Stepwise mutation of a nanobody against a RidA family protein

The target was a RidA/YER057c/UK114 family protein from Pseudomonadota.

Target sequence: MTGTLRKIGGSARFSAIAVHNGQVHLAGQVSQLKDGDIEAQSRDVFAKVDALLTEAGSSREDLISVQIWLADMADYAGMNAVWDEWVSGVTPPTRVCVEARMAQPHYRVEVLAIAAAR

Starting nanobody, numbered sequentially along the chain: QVQLVESGGGLVQPGGSLRLSCAASRSIARFYSMGWYRQAPGKERESVASHTGGGFTAYADSVKGRFTISRDNAKNTVYLQMNSLKPEDTAVYYCTTYDLLTQEESWGQGTQVTVSS

All structures and binding outcomes described here were predicted by computation, not measured.

The first step, p.Leu100Phe, changed a binder CDR3 residue that lay against the target's helical Lys48, Ala51 and Leu52. The mutant ranked better and became the current lead. Phe100 kept those partners, while in CDR1 Arg30 gained a salt bridge to target Glu55, Phe31 met target Ala51 and Glu55, and Tyr32 lost its hydrogen bonding to target Asp44. The broad ring probably covered the helix more fully than leucine.

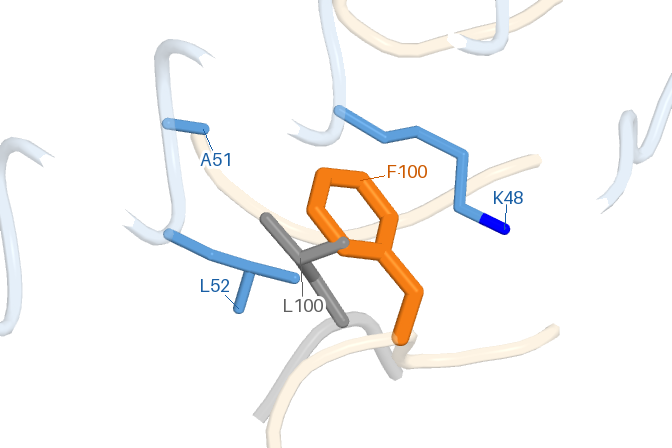
Mutation p.Leu100Phe, with the old side chain gray, the new one orange, and target Lys48, Ala51 and Leu52 blue. The close-ups each come from a single predicted structure, whose polar contacts are dashed; the text counts only contacts that most of the models share.

Next, p.Arg30Gln + p.Phe100His replaced both the arginine paired with target Glu55 and the ring on the helix. Predicted binding was far weaker. Gln30 made no lasting contact, His100 lost target Lys48, and binder Phe31 left the helix. Losing the charge pair and adding polarity to the ring may both have contributed.

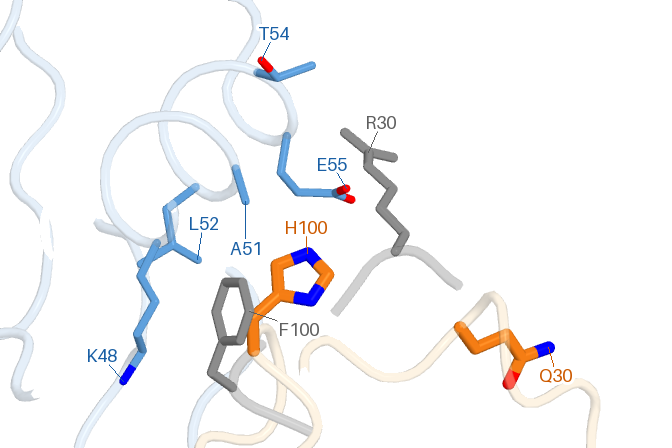
Mutations p.Arg30Gln + p.Phe100His with target Lys48, Ala51, Leu52 and Glu55.

In CDR2, p.Ser50Ala + p.Thr52Ser altered residues resting on target Leu33, with Thr52 also reaching target Asp44. The modelled interface improved, and both mutations were kept. Ala50 stayed on Leu33, whereas Ser52 only grazed its partners. Nonpolar alanine plausibly suited the leucine, but the contacts did not clearly explain the gain, and neither mutation was tested alone.

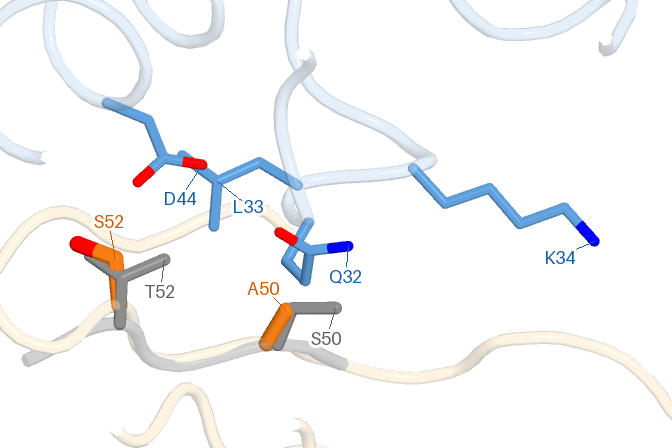
Mutations p.Ser50Ala + p.Thr52Ser near target Gln32, Leu33, Lys34 and Asp44.

Mutation p.Ala50Phe then enlarged the side chain facing target Leu33. This was a far poorer predicted binder than the current lead. Phe50 additionally reached target Gln32 and Asp44, but binder Ser33 and Ala58 came off target Gln32 and Asp35, respectively, suggesting that the ring crowded a close-fitting region.

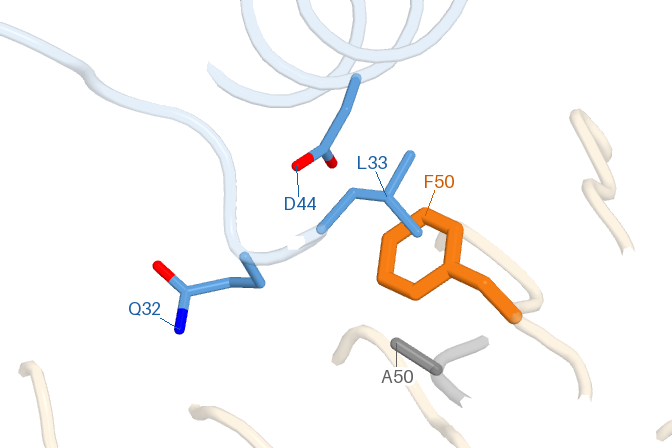
Mutation p.Ala50Phe beside target Gln32, Leu33 and Asp44.

Step five was p.Leu101Tyr + p.Gln103Ser in CDR3. Leu101 touched target Gly9 and hydrogen-bonded to Gly10, backbone to backbone; Gln103 engaged target Gly10, Ser11 and Phe14. The ranking hardly moved, and neither mutation was retained. Tyr101 preserved the backbone bond and reached target Glu55, perhaps offsetting the much lighter contact made by the short Ser103.

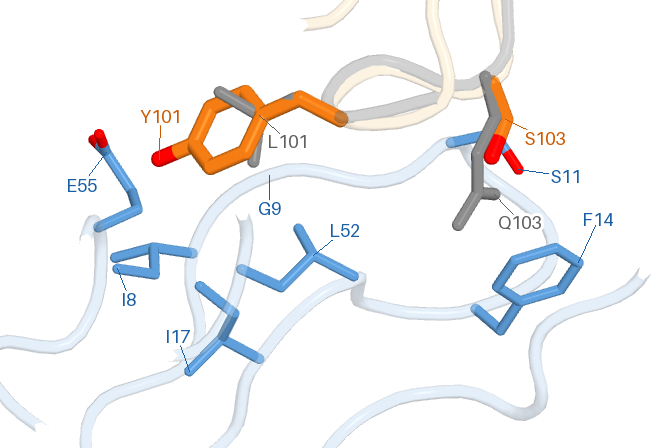
Mutations p.Leu101Tyr + p.Gln103Ser with target Gly9, Ser11, Phe14 and Glu55.

Also in CDR3, p.Tyr98Phe + p.Asp99Asn removed a hydroxyl from the ring on target Gln32 and neutralized an aspartate with no stable target partner. The variant was predicted to bind more tightly and became the current lead. Phe98 remained on Gln32, binder Ser52 settled against target Asp44, and binder Leu101 reached target Leu52. A lower cost of burying polar groups, at either position, was one possible explanation.

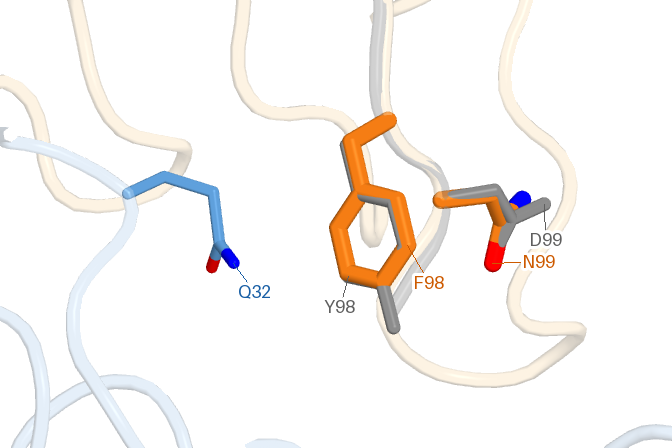
Mutations p.Tyr98Phe + p.Asp99Asn with target Gln32.

The pair p.Ala58Phe + p.Gln103Asn enlarged a CDR2 residue lying on target Leu33 and Asp35 and shortened the glutamine on target Gly10, Ser11 and Phe14. It ranked far worse. Phe58 traded Asp35 for target Ala40, Asn103 lost Ser11, and binder Ala50 and Ser52 left Leu33. The ring may have wedged CDR2 away, although the shorter amide could also have mattered.

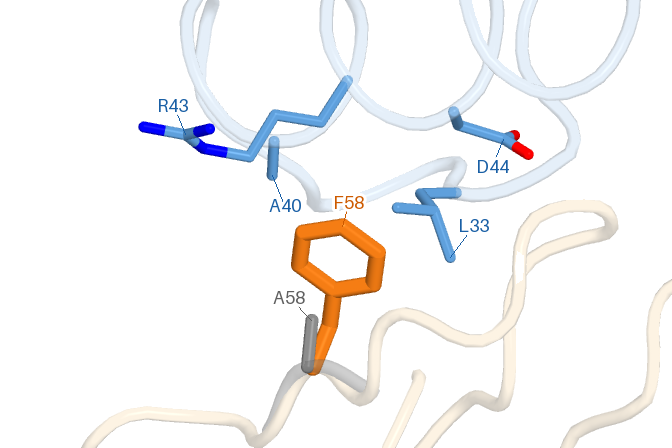
Mutation p.Ala58Phe near target Leu33, Ala40, Arg43 and Asp44, with the old binder superposed on the new pose.

With p.Tyr59Arg + p.Thr102Asn, the altered residues only skimmed the target, Tyr59 at its Asp35 and Thr102 at its Gly10 and Ser11. Predicted binding was about the same, and the current lead stood. Both replacements remained peripheral, which probably explained the tolerance, though binder Phe56 lost target Asp44.

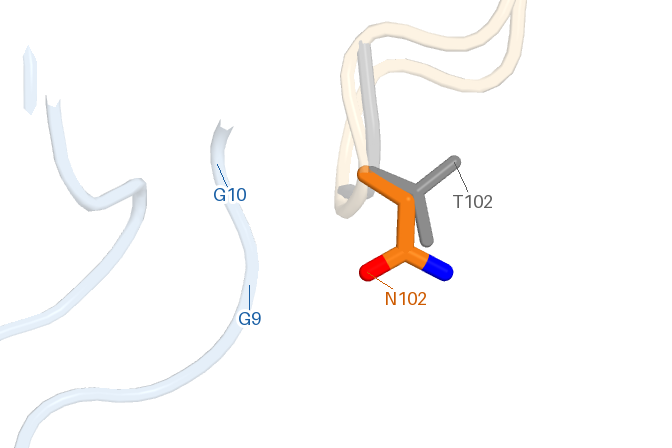
Mutation p.Thr102Asn beside target Gly9 and Gly10.

Mutation p.Ser52Glu put an acid where serine met target Leu33 and Asp44. The modelled interface deteriorated sharply. Glu52 formed a salt bridge with target Lys48 and a hydrogen bond to the backbone of target Gln32, but it also sat close to Asp44. Like-charge repulsion and added bulk probably outweighed the new bonds.

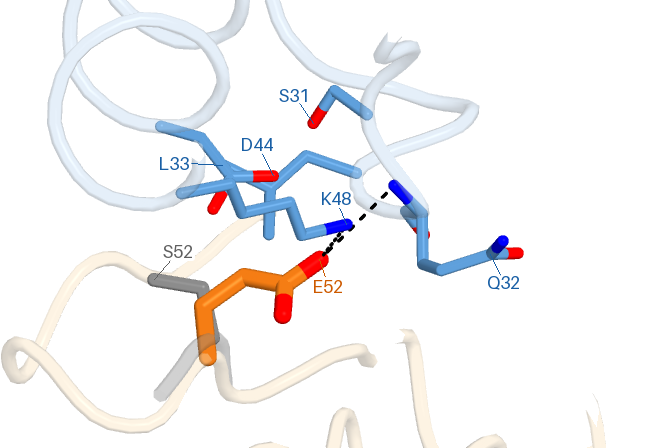
Mutation p.Ser52Glu among target Gln32, Leu33, Asp44 and Lys48.

Step ten, p.Ala58Tyr + p.Phe100Asp, changed the alanine on target Leu33 and Asp35 and the ring on target Lys48, Ala51 and Leu52. The design was predicted to bind more weakly. The nanobody shifted, Tyr58 exchanged Asp35 for target Ala40, and Asp100 formed a salt bridge with Lys48 while giving up Ala51 and Leu52. The charge pair apparently could not offset lost nonpolar contact, extra bulk in CDR2, or both.

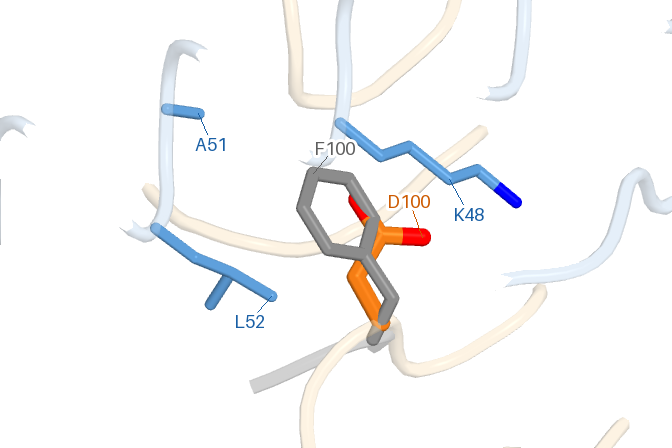
Mutation p.Phe100Asp with target Lys48, Ala51 and Leu52.

In p.Arg30Asn + p.Phe100Leu, the partner of target Glu55 became a short amide and the helix-facing ring reverted to leucine. The result ranked far worse. The binder moved, Asn30 merely brushed target Ala51, and both Leu100 and binder Phe31 lost that residue. As in step two, the salt bridge and the phenylalanine were removed together, so their contributions could not be separated.

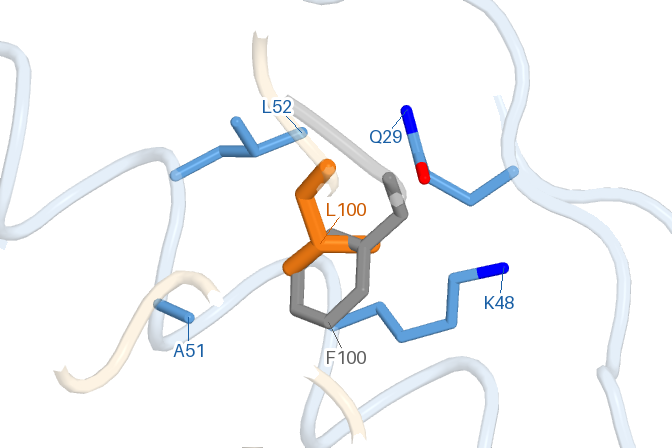
Mutation p.Phe100Leu near target Gln29, Lys48, Ala51 and Leu52.

Next, p.Ala58Val + p.Phe98Tyr added branching against target Leu33 and Asp35 and restored the hydroxyl on the ring touching target Gln32. Predicted binding was weaker. Both residues kept their partners, Val58 added target Gly36, and binder Gln103 gained hydrogen bonds to target Ser11. These contacts did not explain the decline, though crowding or hydroxyl burial might have.

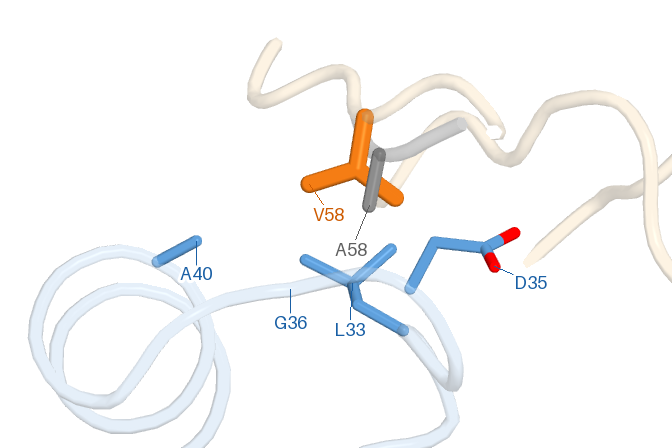
Mutation p.Ala58Val beside target Leu33, Asp35, Gly36 and Ala40.

Mutation p.Thr102His replaced a residue in glancing contact with target Gly10 and Ser11. It ranked about level with the current lead and was not kept. His102 only brushed target Gly9 and Gly10, consistent with a permissive edge position, although some CDR2 contact was lost.

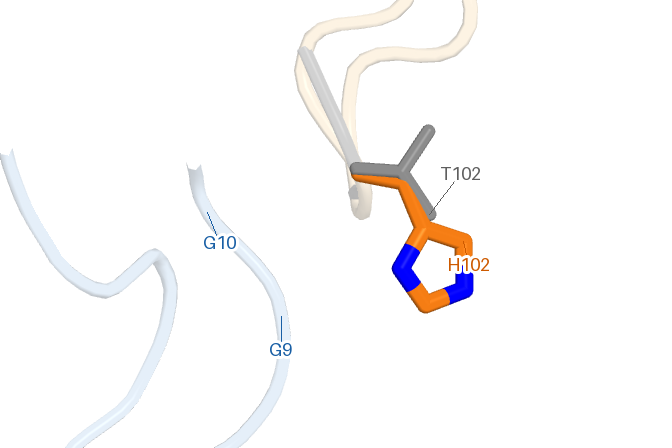
Mutation p.Thr102His with target Gly9 and Gly10.

The pair p.Phe31Tyr + p.Phe100Leu altered the CDR1 ring on target Ala51 and Glu55 and the CDR3 ring on target Lys48, Ala51 and Leu52. It gave a far poorer predicted binder. Tyr31 hydrogen-bonded to Glu55, but neither new residue covered Ala51, and CDR2 loosened around target Leu33 and Asp44. Uncovering the helix's nonpolar patch was a likely cost.

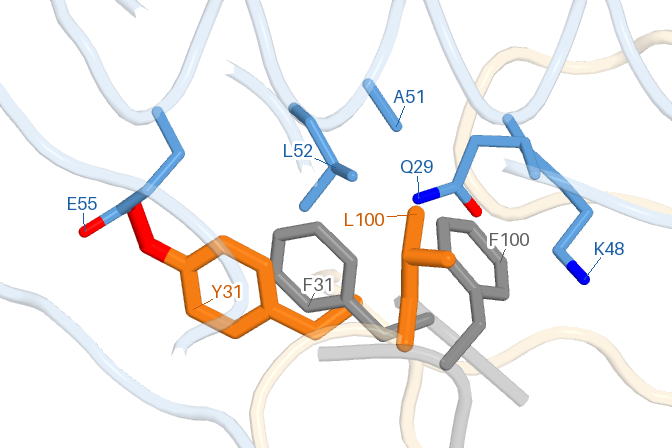
Mutations p.Phe31Tyr + p.Phe100Leu with target Lys48, Ala51, Leu52 and Glu55.

Mutation p.Ser52Tyr introduced a ring where serine lay against target Leu33 and Asp44. The design was predicted to bind far more weakly. Tyr52 kept those partners, but binder Ser47, Ala50 and Phe56 lost target Asp35, Leu33 and Asp44, respectively. Together with the glutamate result, this suggested little room at position 52.

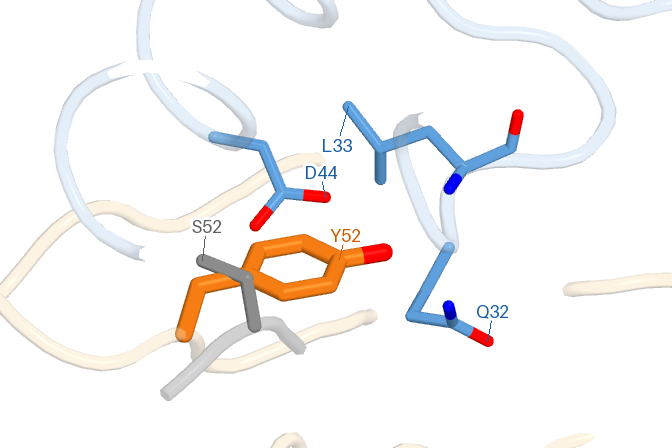
Mutation p.Ser52Tyr near target Gln32, Leu33 and Asp44.

In step sixteen, p.Phe56Leu trimmed the CDR2 residue resting on target Arg43 and Asp44. Predicted binding was essentially unchanged, and the current lead kept phenylalanine. Leu56 reached the same residues, although binder Ser52 lost its contacts, so an aromatic ring appeared dispensable here.

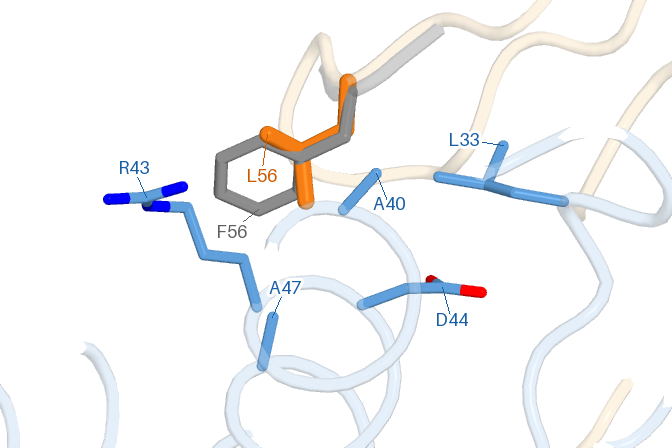
Mutation p.Phe56Leu with target Leu33, Ala40, Arg43 and Asp44.

Mutations p.Phe56Tyr + p.Phe100Tyr added hydroxyls to the ring on target Arg43 and Asp44 and to the ring on target Lys48, Ala51 and Leu52. The variant ranked about the same and was not carried forward. Tyr56 held only Arg43, whereas Tyr100 retained all its partners, presumably because it offered the same flat surface as phenylalanine.

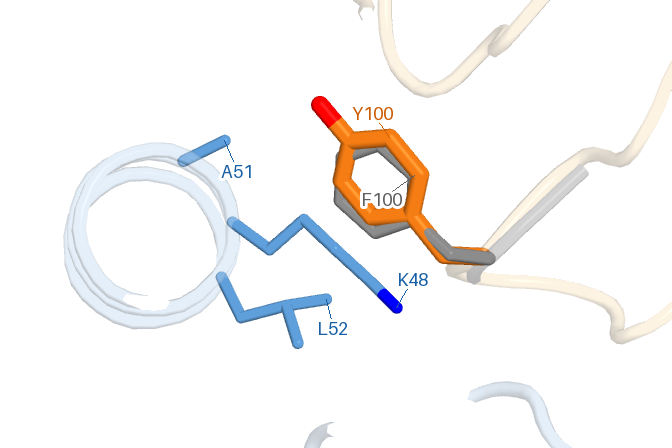
Mutation p.Phe100Tyr beside target Lys48, Ala51 and Leu52.

In p.Ala58Arg + p.Phe100Tyr, the same helix-facing mutation accompanied replacement of the alanine on target Leu33 and Asp35. The modelled interface deteriorated greatly. Arg58 added target Gly36 but formed no salt bridge with Asp35, binder Ser47 lost its hydrogen bond to that aspartate, and binder Ser52 disengaged. Because Tyr100 kept its contacts and had been tolerated before, the long arginine was the likelier cause.

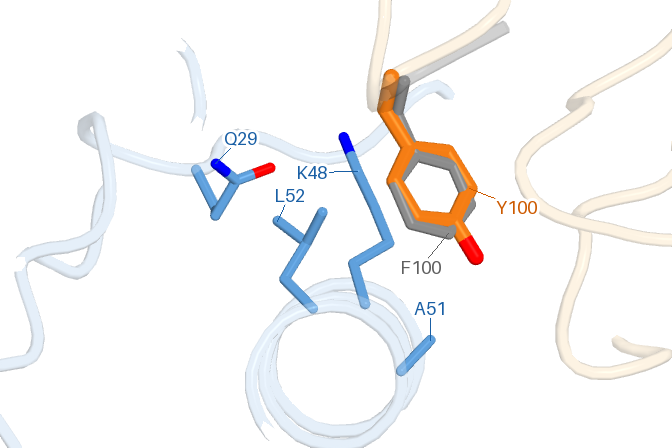
Mutation p.Phe100Tyr with target Gln29, Lys48, Ala51 and Leu52.

The best design was the one reached in step six. It carried p.Ser50Ala + p.Thr52Ser + p.Tyr98Phe + p.Asp99Asn + p.Leu100Phe, ranked far better than the starting nanobody, and had a confidently predicted interface.

Final sequence: QVQLVESGGGLVQPGGSLRLSCAASRSIARFYSMGWYRQAPGKERESVAAHSGGGFTAYADSVKGRFTISRDNAKNTVYLQMNSLKPEDTAVYYCTTFNFLTQEESWGQGTQVTVSS

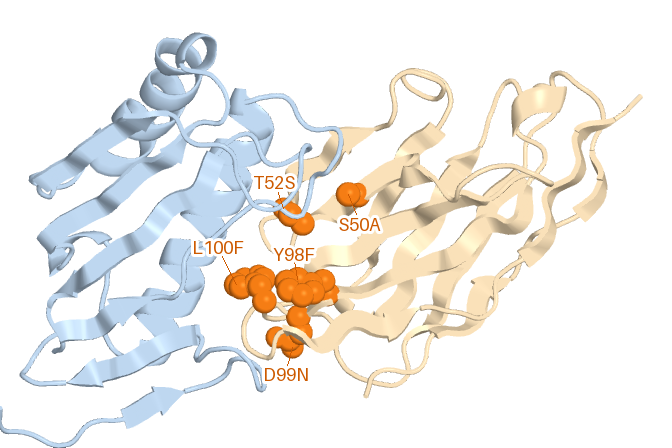
The whole final complex, with the target pale blue, the binder pale orange, and side chains differing from the start as orange spheres.

Overall, the predictions favored a large aromatic residue at binder position 100, phenylalanine or apparently tyrosine, over target Lys48, Ala51 and Leu52. Alongside it, binder Phe31 covered Ala51 and binder Arg30 paired with target Glu55, though neither was tested alone. Around target Leu33, Asp35 and Asp44, they favored small side chains at binder positions 50, 52 and 58, with framework Ser47 hydrogen-bonded to Asp35. In CDR3, Phe98 on target Gln32 was favored jointly with a neutral Asn99, while Leu101 and Gln103 lined the target loop around Gly10. Binder position 56 accepted leucine or an aromatic ring, and positions 59 and 102 were tolerant. The predictions argued against bulk at 50, 52 and probably 58, an acid beside target Asp44, and trading nonpolar coverage of the helix for a new hydrogen bond or salt bridge.